# Designing a minibinder for PqqD

Coenzyme PQQ synthesis protein D (PqqD) from Synechococcales offers a site made largely of strands, where nonpolar and aromatic side chains lie among polar and charged ones. A binder has to cover the greasy surface while finding partners for the polar groups it takes away from water.

Target sequence: MSFQRLMTSSTKRFKQHHHAVCTELDGEVALFQSKTCDYLVLNETGSAIWKVLKAQPTLPEICKHLQDEYEVAPDECKLSVEAWLEAALEKNVIVVVDD

The starting design is a 69-residue minibinder that meets this site with two helices and its loops.

Starting sequence: QNPEEGFPIPEGITIEEAEFKIKDYEKARDSLIERVKNGDEIAKKILRRFIKIIYDYKFKLKQLKLANQ

Backbone model:
Amino acid sequence: MSFQRLMTSSTKRFKQHHHAVCTELDGEVALFQSKTCDYLVLNETGSAIWKVLKAQPTLPEICKHLQDEYEVAPDECKLSVEAWLEAALEKNVIVVVDD
Amino acid sequence: QNPEEGFPIPEGITIEEAEFKIKDYEKARDSLIERVKNGDEIAKKILRRFIKIIYDYKFKLKQLKLANQ
């Protein structure tokens, strides 16, 4: 199953990796994955997505949250969230929830 | 407390969870020290935050262990 097919399934939920530790500087989240020793500073959009992941949302739920907080078109929002989730999975800072 | 610090110690954290977090934050601290030595100014700001977070978690862990006696 390709990443795109996984992302178009509205039933998949995402959560923060439990080895990803974080802090916040001036509204931006900094992440460190303690197992891989990778770190990453998120921009404002990425920081917002990261914080929403505490609720273990689906992709549509992430998009709805962002559209409620920002003036962003639905198509642009979905593409941005999909790209973010793909990168975050590759960096091993988030995981898919097994339900 | 500065609201922008954003990630307080979870209410109801257990001893095991606190120990887990301390180990991960300490590993991050050590890696960030190396980045700061190499001139990474963003890493320096993050490092200061992690040092404080580790201190706060260790203080909380000490309280939890005393309450468990």

All structures and outcomes here are computational predictions, and no binding has been measured. Each candidate is compared with the parent sequence, meaning the best design up to that point. Substitutions are always in the binder.

## Glu5 to Asp

Glu5, in the binder's N-terminal loop, only grazes the target's Thr23 and Glu24. With Asp here, predicted affinity is essentially unchanged, and the parent sequence stays. The shorter acid still brushes target Glu24, and so peripheral a contact probably contributes little either way.

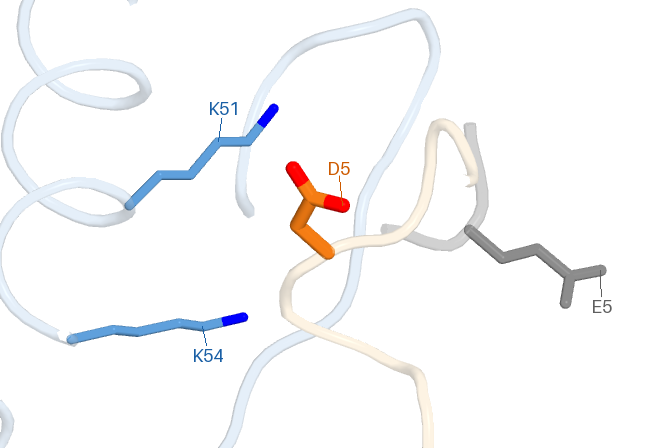
Glu5 to Asp near target Lys51 and Lys54, with the earlier binder overlaid on the new pose (old side chain gray, new one orange, target residues blue). In every panel, a dashed line is a polar contact in that particular model; a bond that most other predictions lack is treated as absent in the text.

## Tyr25 to Phe and Phe50 to Ile

Tyr25, in the first helix, rests against target Val21 and hydrogen-bonds to the backbone of Cys22. Phe50, in the second, covers the target's Val21, Cys22, Thr23 and Phe32. The candidate underperforms in silico and is dropped. It cannot be placed reliably on the target, so its contacts are unknown. Losing the hydroxyl, losing the broad ring, or both could be responsible.

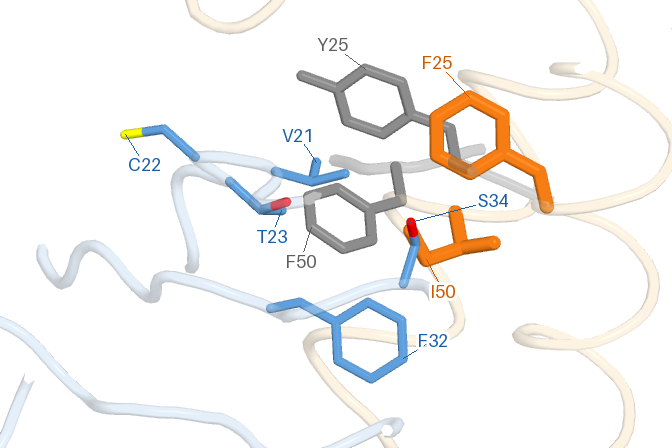
Tyr25 to Phe and Phe50 to Ile, with target Val21, Cys22, Thr23, Phe32 and Ser34.

## Ile53 to Phe

Ile53, in the second helix, makes glancing contact with target Cys22 and Thr23. Phe is predicted to destabilize the complex severely and is not kept. No dependable binding mode emerges. One possibility is that the gap beside the strand is too small for a rigid ring.

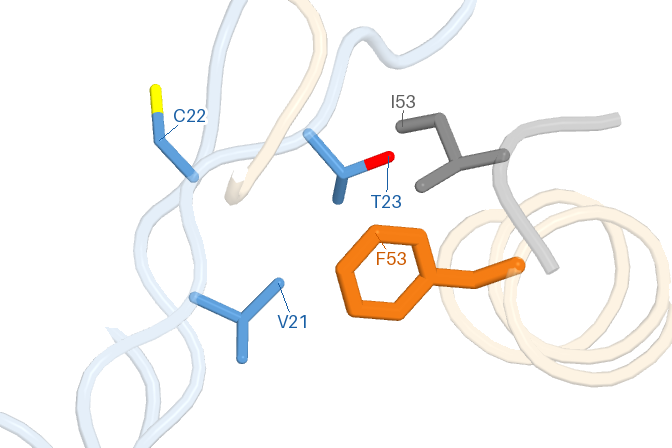
Ile53 to Phe beside target Val21, Cys22 and Thr23.

## Asp24 to Glu

The binder's Asp24, in the first helix, lies against target His19 and Ser34 and hydrogen-bonds to both. The Glu candidate is predicted to bind more tightly and becomes the parent sequence.

Both hydrogen bonds remain, and the extra methylene may let the carboxylate make them with less strain. Elsewhere, binder Arg35 gains a salt bridge to target Asp38, and binder Asp40 and Ile42 settle against target Tyr39, so a small shift in seating may also help.

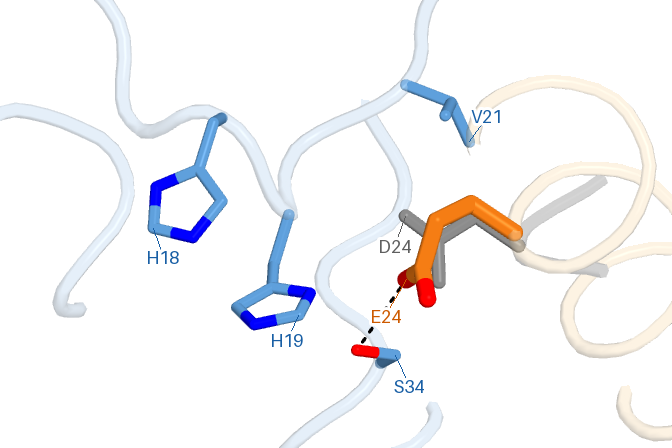
Asp24 to Glu among target His18, His19, Val21 and Ser34.

## Lys21 to Thr and Leu32 to Met

Both positions are in the first helix, where Lys21 skims target His18 and Leu32 leans on target Phe32 and Tyr39. Predicted affinity decreases sharply, and the pair is discarded. The modelled placement is too uncertain to interpret. Thr is a poor helix former and Met is more flexible than Leu, but neither can be singled out.

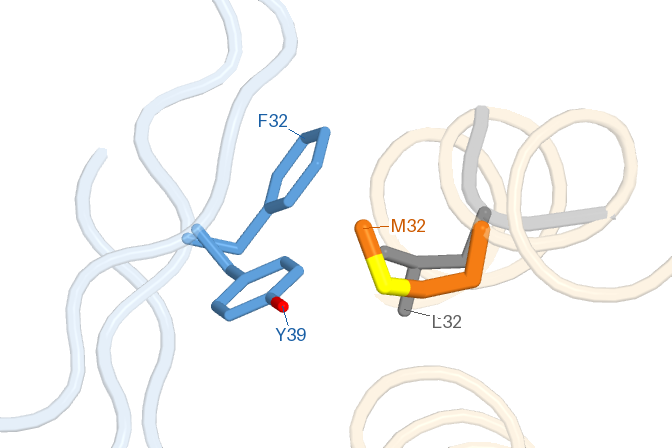
Leu32 to Met near target Phe32 and Tyr39, with the variant overlaid on the earlier design's pose.

## Glu24 to Gln

The binder's Glu24 hydrogen-bonds to target His19 and Ser34 and lies against the histidine. With Gln, the design is predicted to bind far more weakly, so Glu stays.

The amide still bonds to both partners, while its close contact shifts from His19 to Ser34. These contacts hardly explain so large a loss. Since the two side chains are nearly the same shape, the negative charge may matter, particularly if His19 is partly protonated.

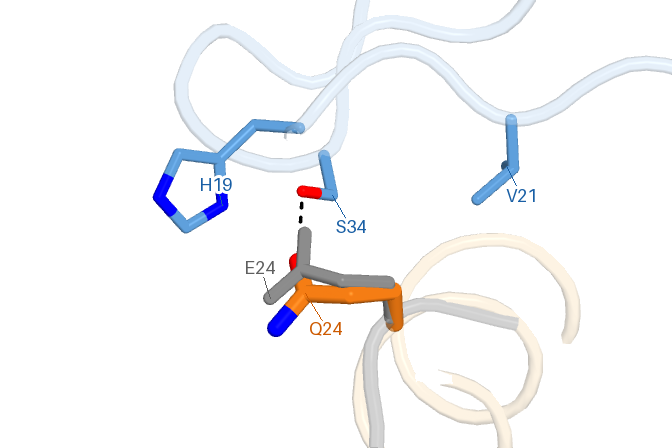
Glu24 to Gln, with target His19, Val21 and Ser34.

## Ser31 to Phe and Lys45 to Arg

Ser31, in the first helix, touches target Phe32, and Lys45, in the second, lies along target Leu25. This candidate outperforms the parent sequence in silico, and both substitutions are carried forward.

Phe31 reaches target Cys37 as well as Phe32, while Arg45 keeps the Leu25 contact and adds a salt bridge to target Asp26. Binder Lys27 also picks up a hydrogen bond to the backbone of target Ser34, although the bridge from binder Arg35 to target Asp38 is lost. More buried surface and the new charge pair are both plausible benefits, and this comparison cannot separate them.

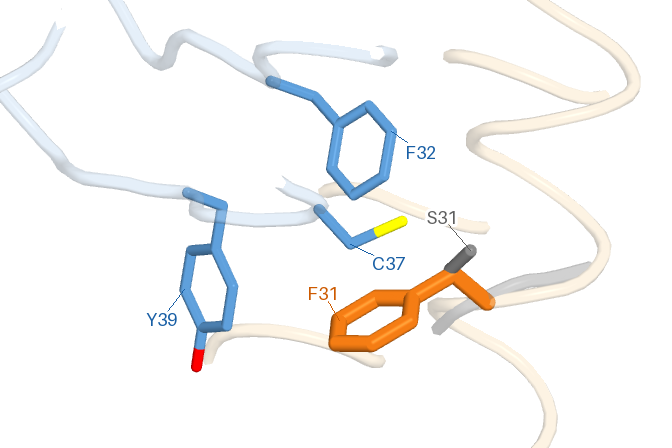
Ser31 to Phe, with target Phe32, Cys37 and Tyr39.

## Phe31 to Leu

The binder's Phe31 sits against target Phe32 and Cys37. Predicted affinity decreases with Leu, and Phe is retained.

Leu touches the same residues. Binder Arg35 regains its salt bridge, while Lys27 loses its backbone hydrogen bond. Because only one position changes, this suggests that the ring has value of its own, probably as a broader, flatter partner for this aromatic patch.

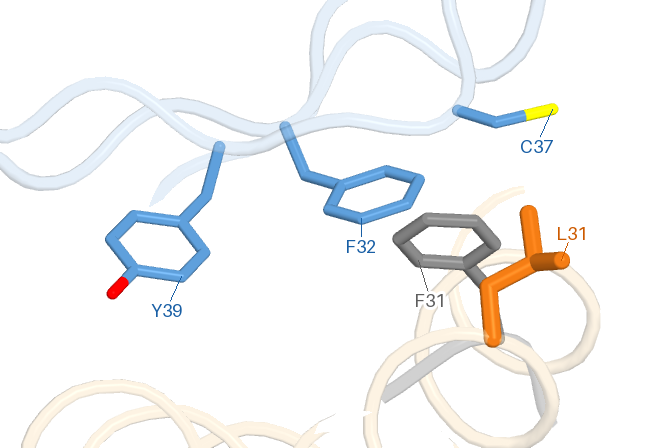
Phe31 to Leu, with target Phe32, Cys37 and Tyr39.

## Phe20 to Leu

Phe20, in the first helix, lies against target His18 and His19. The Leu candidate underperforms by a wide margin in silico and is set aside.

Leu reaches only His19. Some contacts appear elsewhere, but binder Phe31 leaves target Cys37, Phe50 leaves Val21, and Asp40 loses its hydrogen bond to Tyr39. A ring spanning both histidines may help hold the whole binder in register.

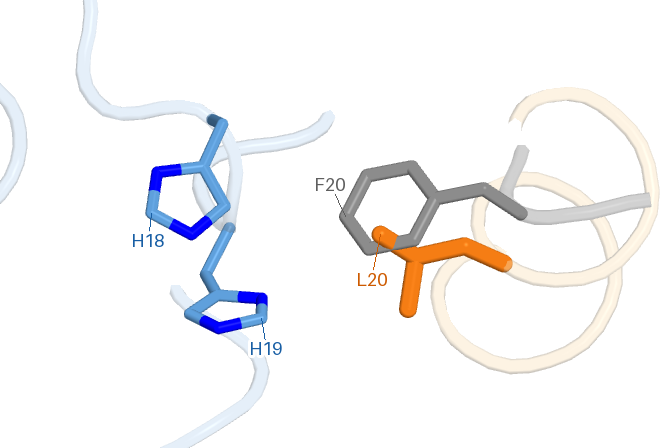
Phe20 to Leu beside target His18 and His19.

## Ala28 to Leu

Ala28 points its methyl group from the first helix toward target Phe32. Leu is predicted to destabilize the complex greatly, and the parent sequence stands. The candidate has no trustworthy docked position. The helix probably passes so close to the target here that a larger side chain pushes it away.

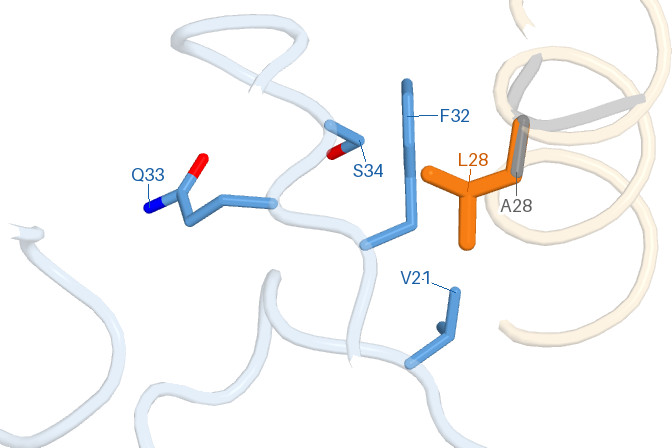
Ala28 to Leu near target Val21, Phe32, Gln33 and Ser34, with the variant overlaid on the earlier design's pose.

## Phe50 to His

The binder's Phe50 covers the patch formed by target Val21, Cys22, Thr23 and Phe32. With His, the design is predicted to bind much more weakly, so Phe remains. The binding mode is again unresolved. Imidazole is smaller than a phenyl ring and costly to bury without polar partners. Together with the earlier Ile-containing candidate, this points to a preference for a large nonpolar ring.

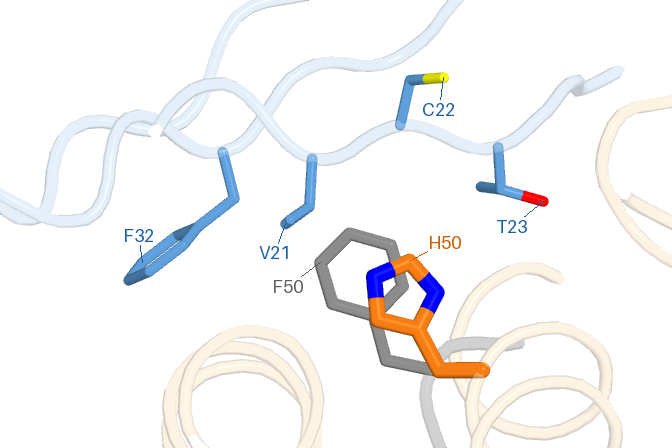
Phe50 to His, with target Val21, Cys22, Thr23 and Phe32.

## Lys27 to His

Lys27, in the first helix, touches target Ser34 and hydrogen-bonds to its backbone. Predicted affinity increases with His, and this candidate becomes the parent sequence.

His keeps both interactions, perhaps at a lower cost in flexibility than the long Lys chain. Farther along, binder Leu32 gains contact with target Phe32, Arg35 hydrogen-bonds to target Tyr39, and Asp40 rests against that tyrosine. The gain may therefore come partly from a better-seated helix.

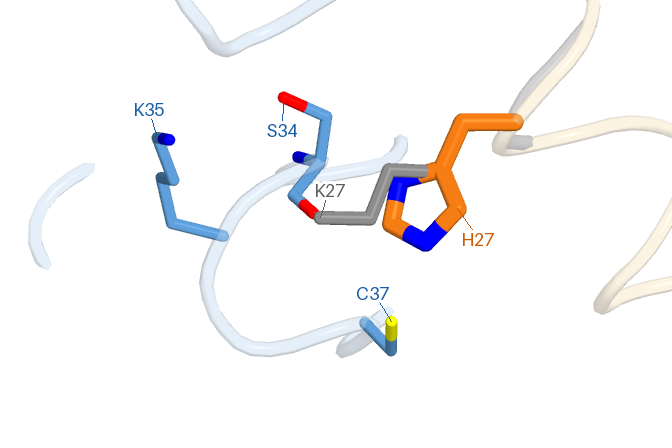
Lys27 to His, with target Ser34, Lys35 and Cys37.

## Phe31 to Ser and Arg45 to Lys

In the parent sequence, Phe31 now contacts target Phe32, Cys37 and Tyr39, while Arg45 lies on target Leu25 and pairs with Asp26. Restoring the starting residues causes a large decrease in predicted affinity, so the reversal is not adopted.

Ser31 falls short of Tyr39, and Lys45 makes no salt bridge. Hydrogen bonds from binder Gly6 to target Glu24 and from binder Arg35 to target Tyr39 also disappear. Arg35 pairs with target Asp38 instead, which apparently does not compensate.

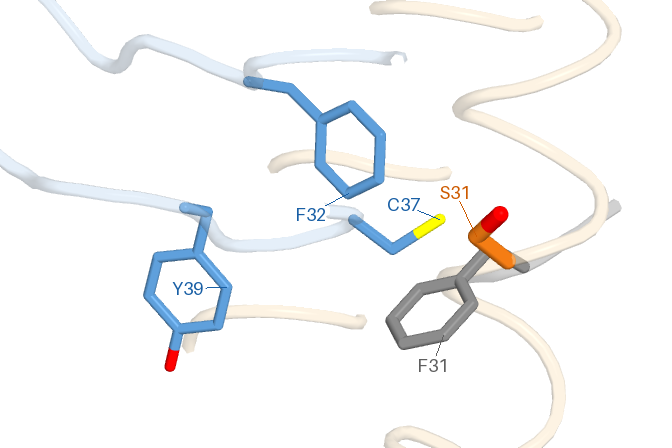
Phe31 to Ser, with target Phe32, Cys37 and Tyr39.

## Ile42 to Phe

Ile42, in the second helix, has only a faint contact with target Val41. The Phe candidate is predicted to bind far more weakly and is dropped.

The ring does engage target Leu25 and Val41, and binder Ile46 gains contacts too. However, binder Gly6 and Arg35 lose their hydrogen bonds, and binder Leu32 parts from target Phe32. The added bulk seems to buy local contact at the expense of the wider fit.

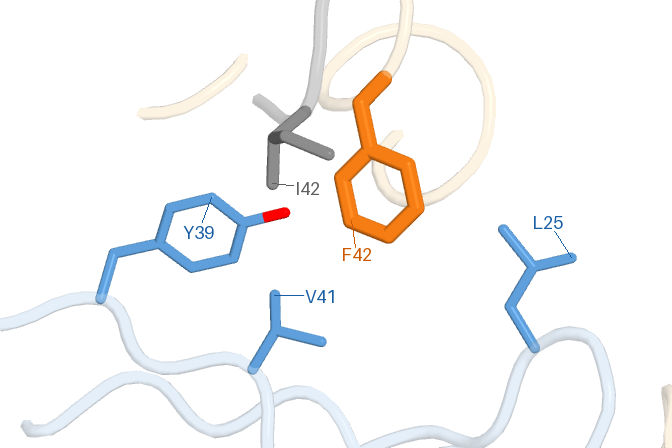
Ile42 to Phe, with target Leu25, Tyr39 and Val41.

## Gly6 to His

Gly6, in the N-terminal loop, hydrogen-bonds through its backbone to target Glu24. The His candidate performs about the same in silico, and Gly stays. His also bonds to target Glu24 and lies against both that residue and Lys51. These contacts may be too exposed to add much.

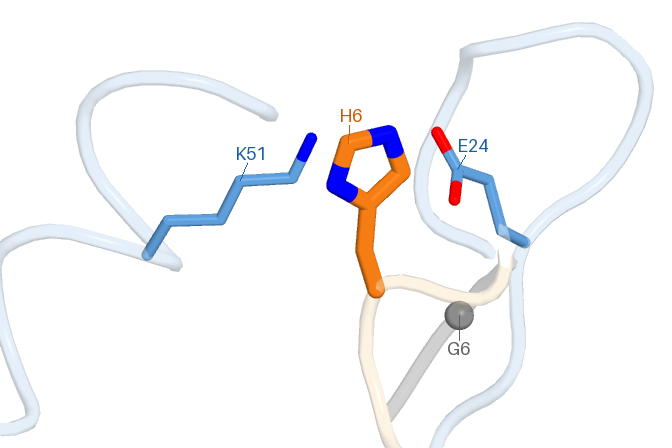
Gly6 to His near target Glu24 and Lys51.

## Phe31 to Ala and Arg45 to Lys

The binder's Phe31 spans target Phe32, Cys37 and Tyr39, and its Arg45 contacts target Leu25 and Asp26. The pair of substitutions is predicted to destabilize the complex strongly and is not kept.

Ala31 misses Tyr39, the Asp26 bridge is absent, and binder Leu32 and Arg35 lose interactions with Tyr39. Ala is nonpolar and favors helices, yet the outcome resembles that with Ser. This fits a need for size at position 31, although both candidates also lack Arg45.

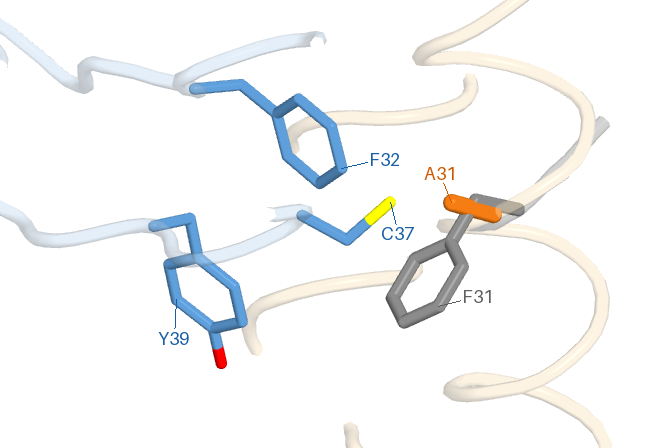
Phe31 to Ala, with target Phe32, Cys37 and Tyr39.

## Glu24 to Leu

The binder's Glu24 hydrogen-bonds to target His19 and Ser34. With Leu, the candidate underperforms in silico, and Glu is retained.

Leu fits against target His19, Val21 and Ser34 but cannot make side-chain hydrogen bonds. Its nonpolar contact may recover part of the loss, which could explain a milder decline than with Gln. Both neutral replacements are consistent with a preference for a carboxylate.

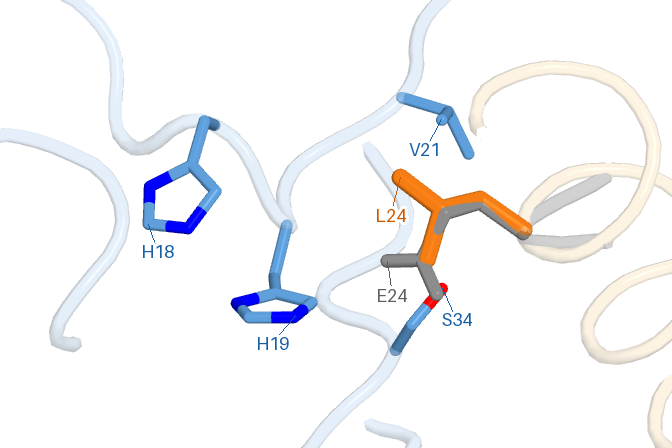
Glu24 to Leu among target His18, His19, Val21 and Ser34.

## The final design and what the site favors

The best design carries Asp24 to Glu, Lys27 to His, Ser31 to Phe and Lys45 to Arg. It far outperforms the starting design in silico, and its interface is modelled with confidence.

Final sequence: QNPEEGFPIPEGITIEEAEFKIKEYEHARDFLIERVKNGDEIAKRILRRFIKIIYDYKFKLKQLKLANQ

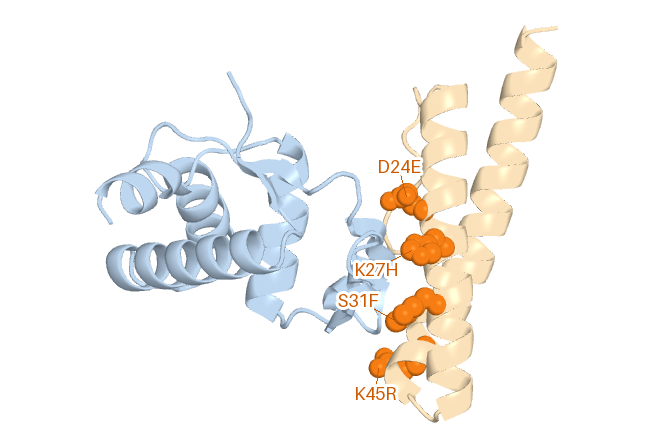
The final complex, with the target pale blue, the binder pale orange and the side chains that differ from the start as orange spheres.

The predictions favor aromatic rings on the binder at three places: Phe20 against target His18 and His19, Phe31 across target Phe32, Cys37 and Tyr39, and Phe50 over target Val21 to Thr23 and Phe32. Binder Phe7 also makes broad contact, reaching target Trp50, but is never varied. Tyr25 and Leu32 sit in the interface too and are tested only in pairs.

Among polar residues, the predictions favor Glu at binder position 24, bonded to target His19 and Ser34, and His at 27, bonded to the Ser34 backbone. Arg45, opposite target Asp26, is worth retaining, though its contribution is never isolated. Binder Arg35 and Asp40 supply hydrogen bonds to target Tyr39.

The modelled outcomes argue against adding bulk at binder Ala28, Ile42 or Ile53, shrinking the rings at 20, 31 or 50, and neutralizing position 24. The substitutions tried at loop positions 5 and 6 make little difference. Extra local contact is not enough in these models, which favor side chains that fit while leaving the rest of the interface seated.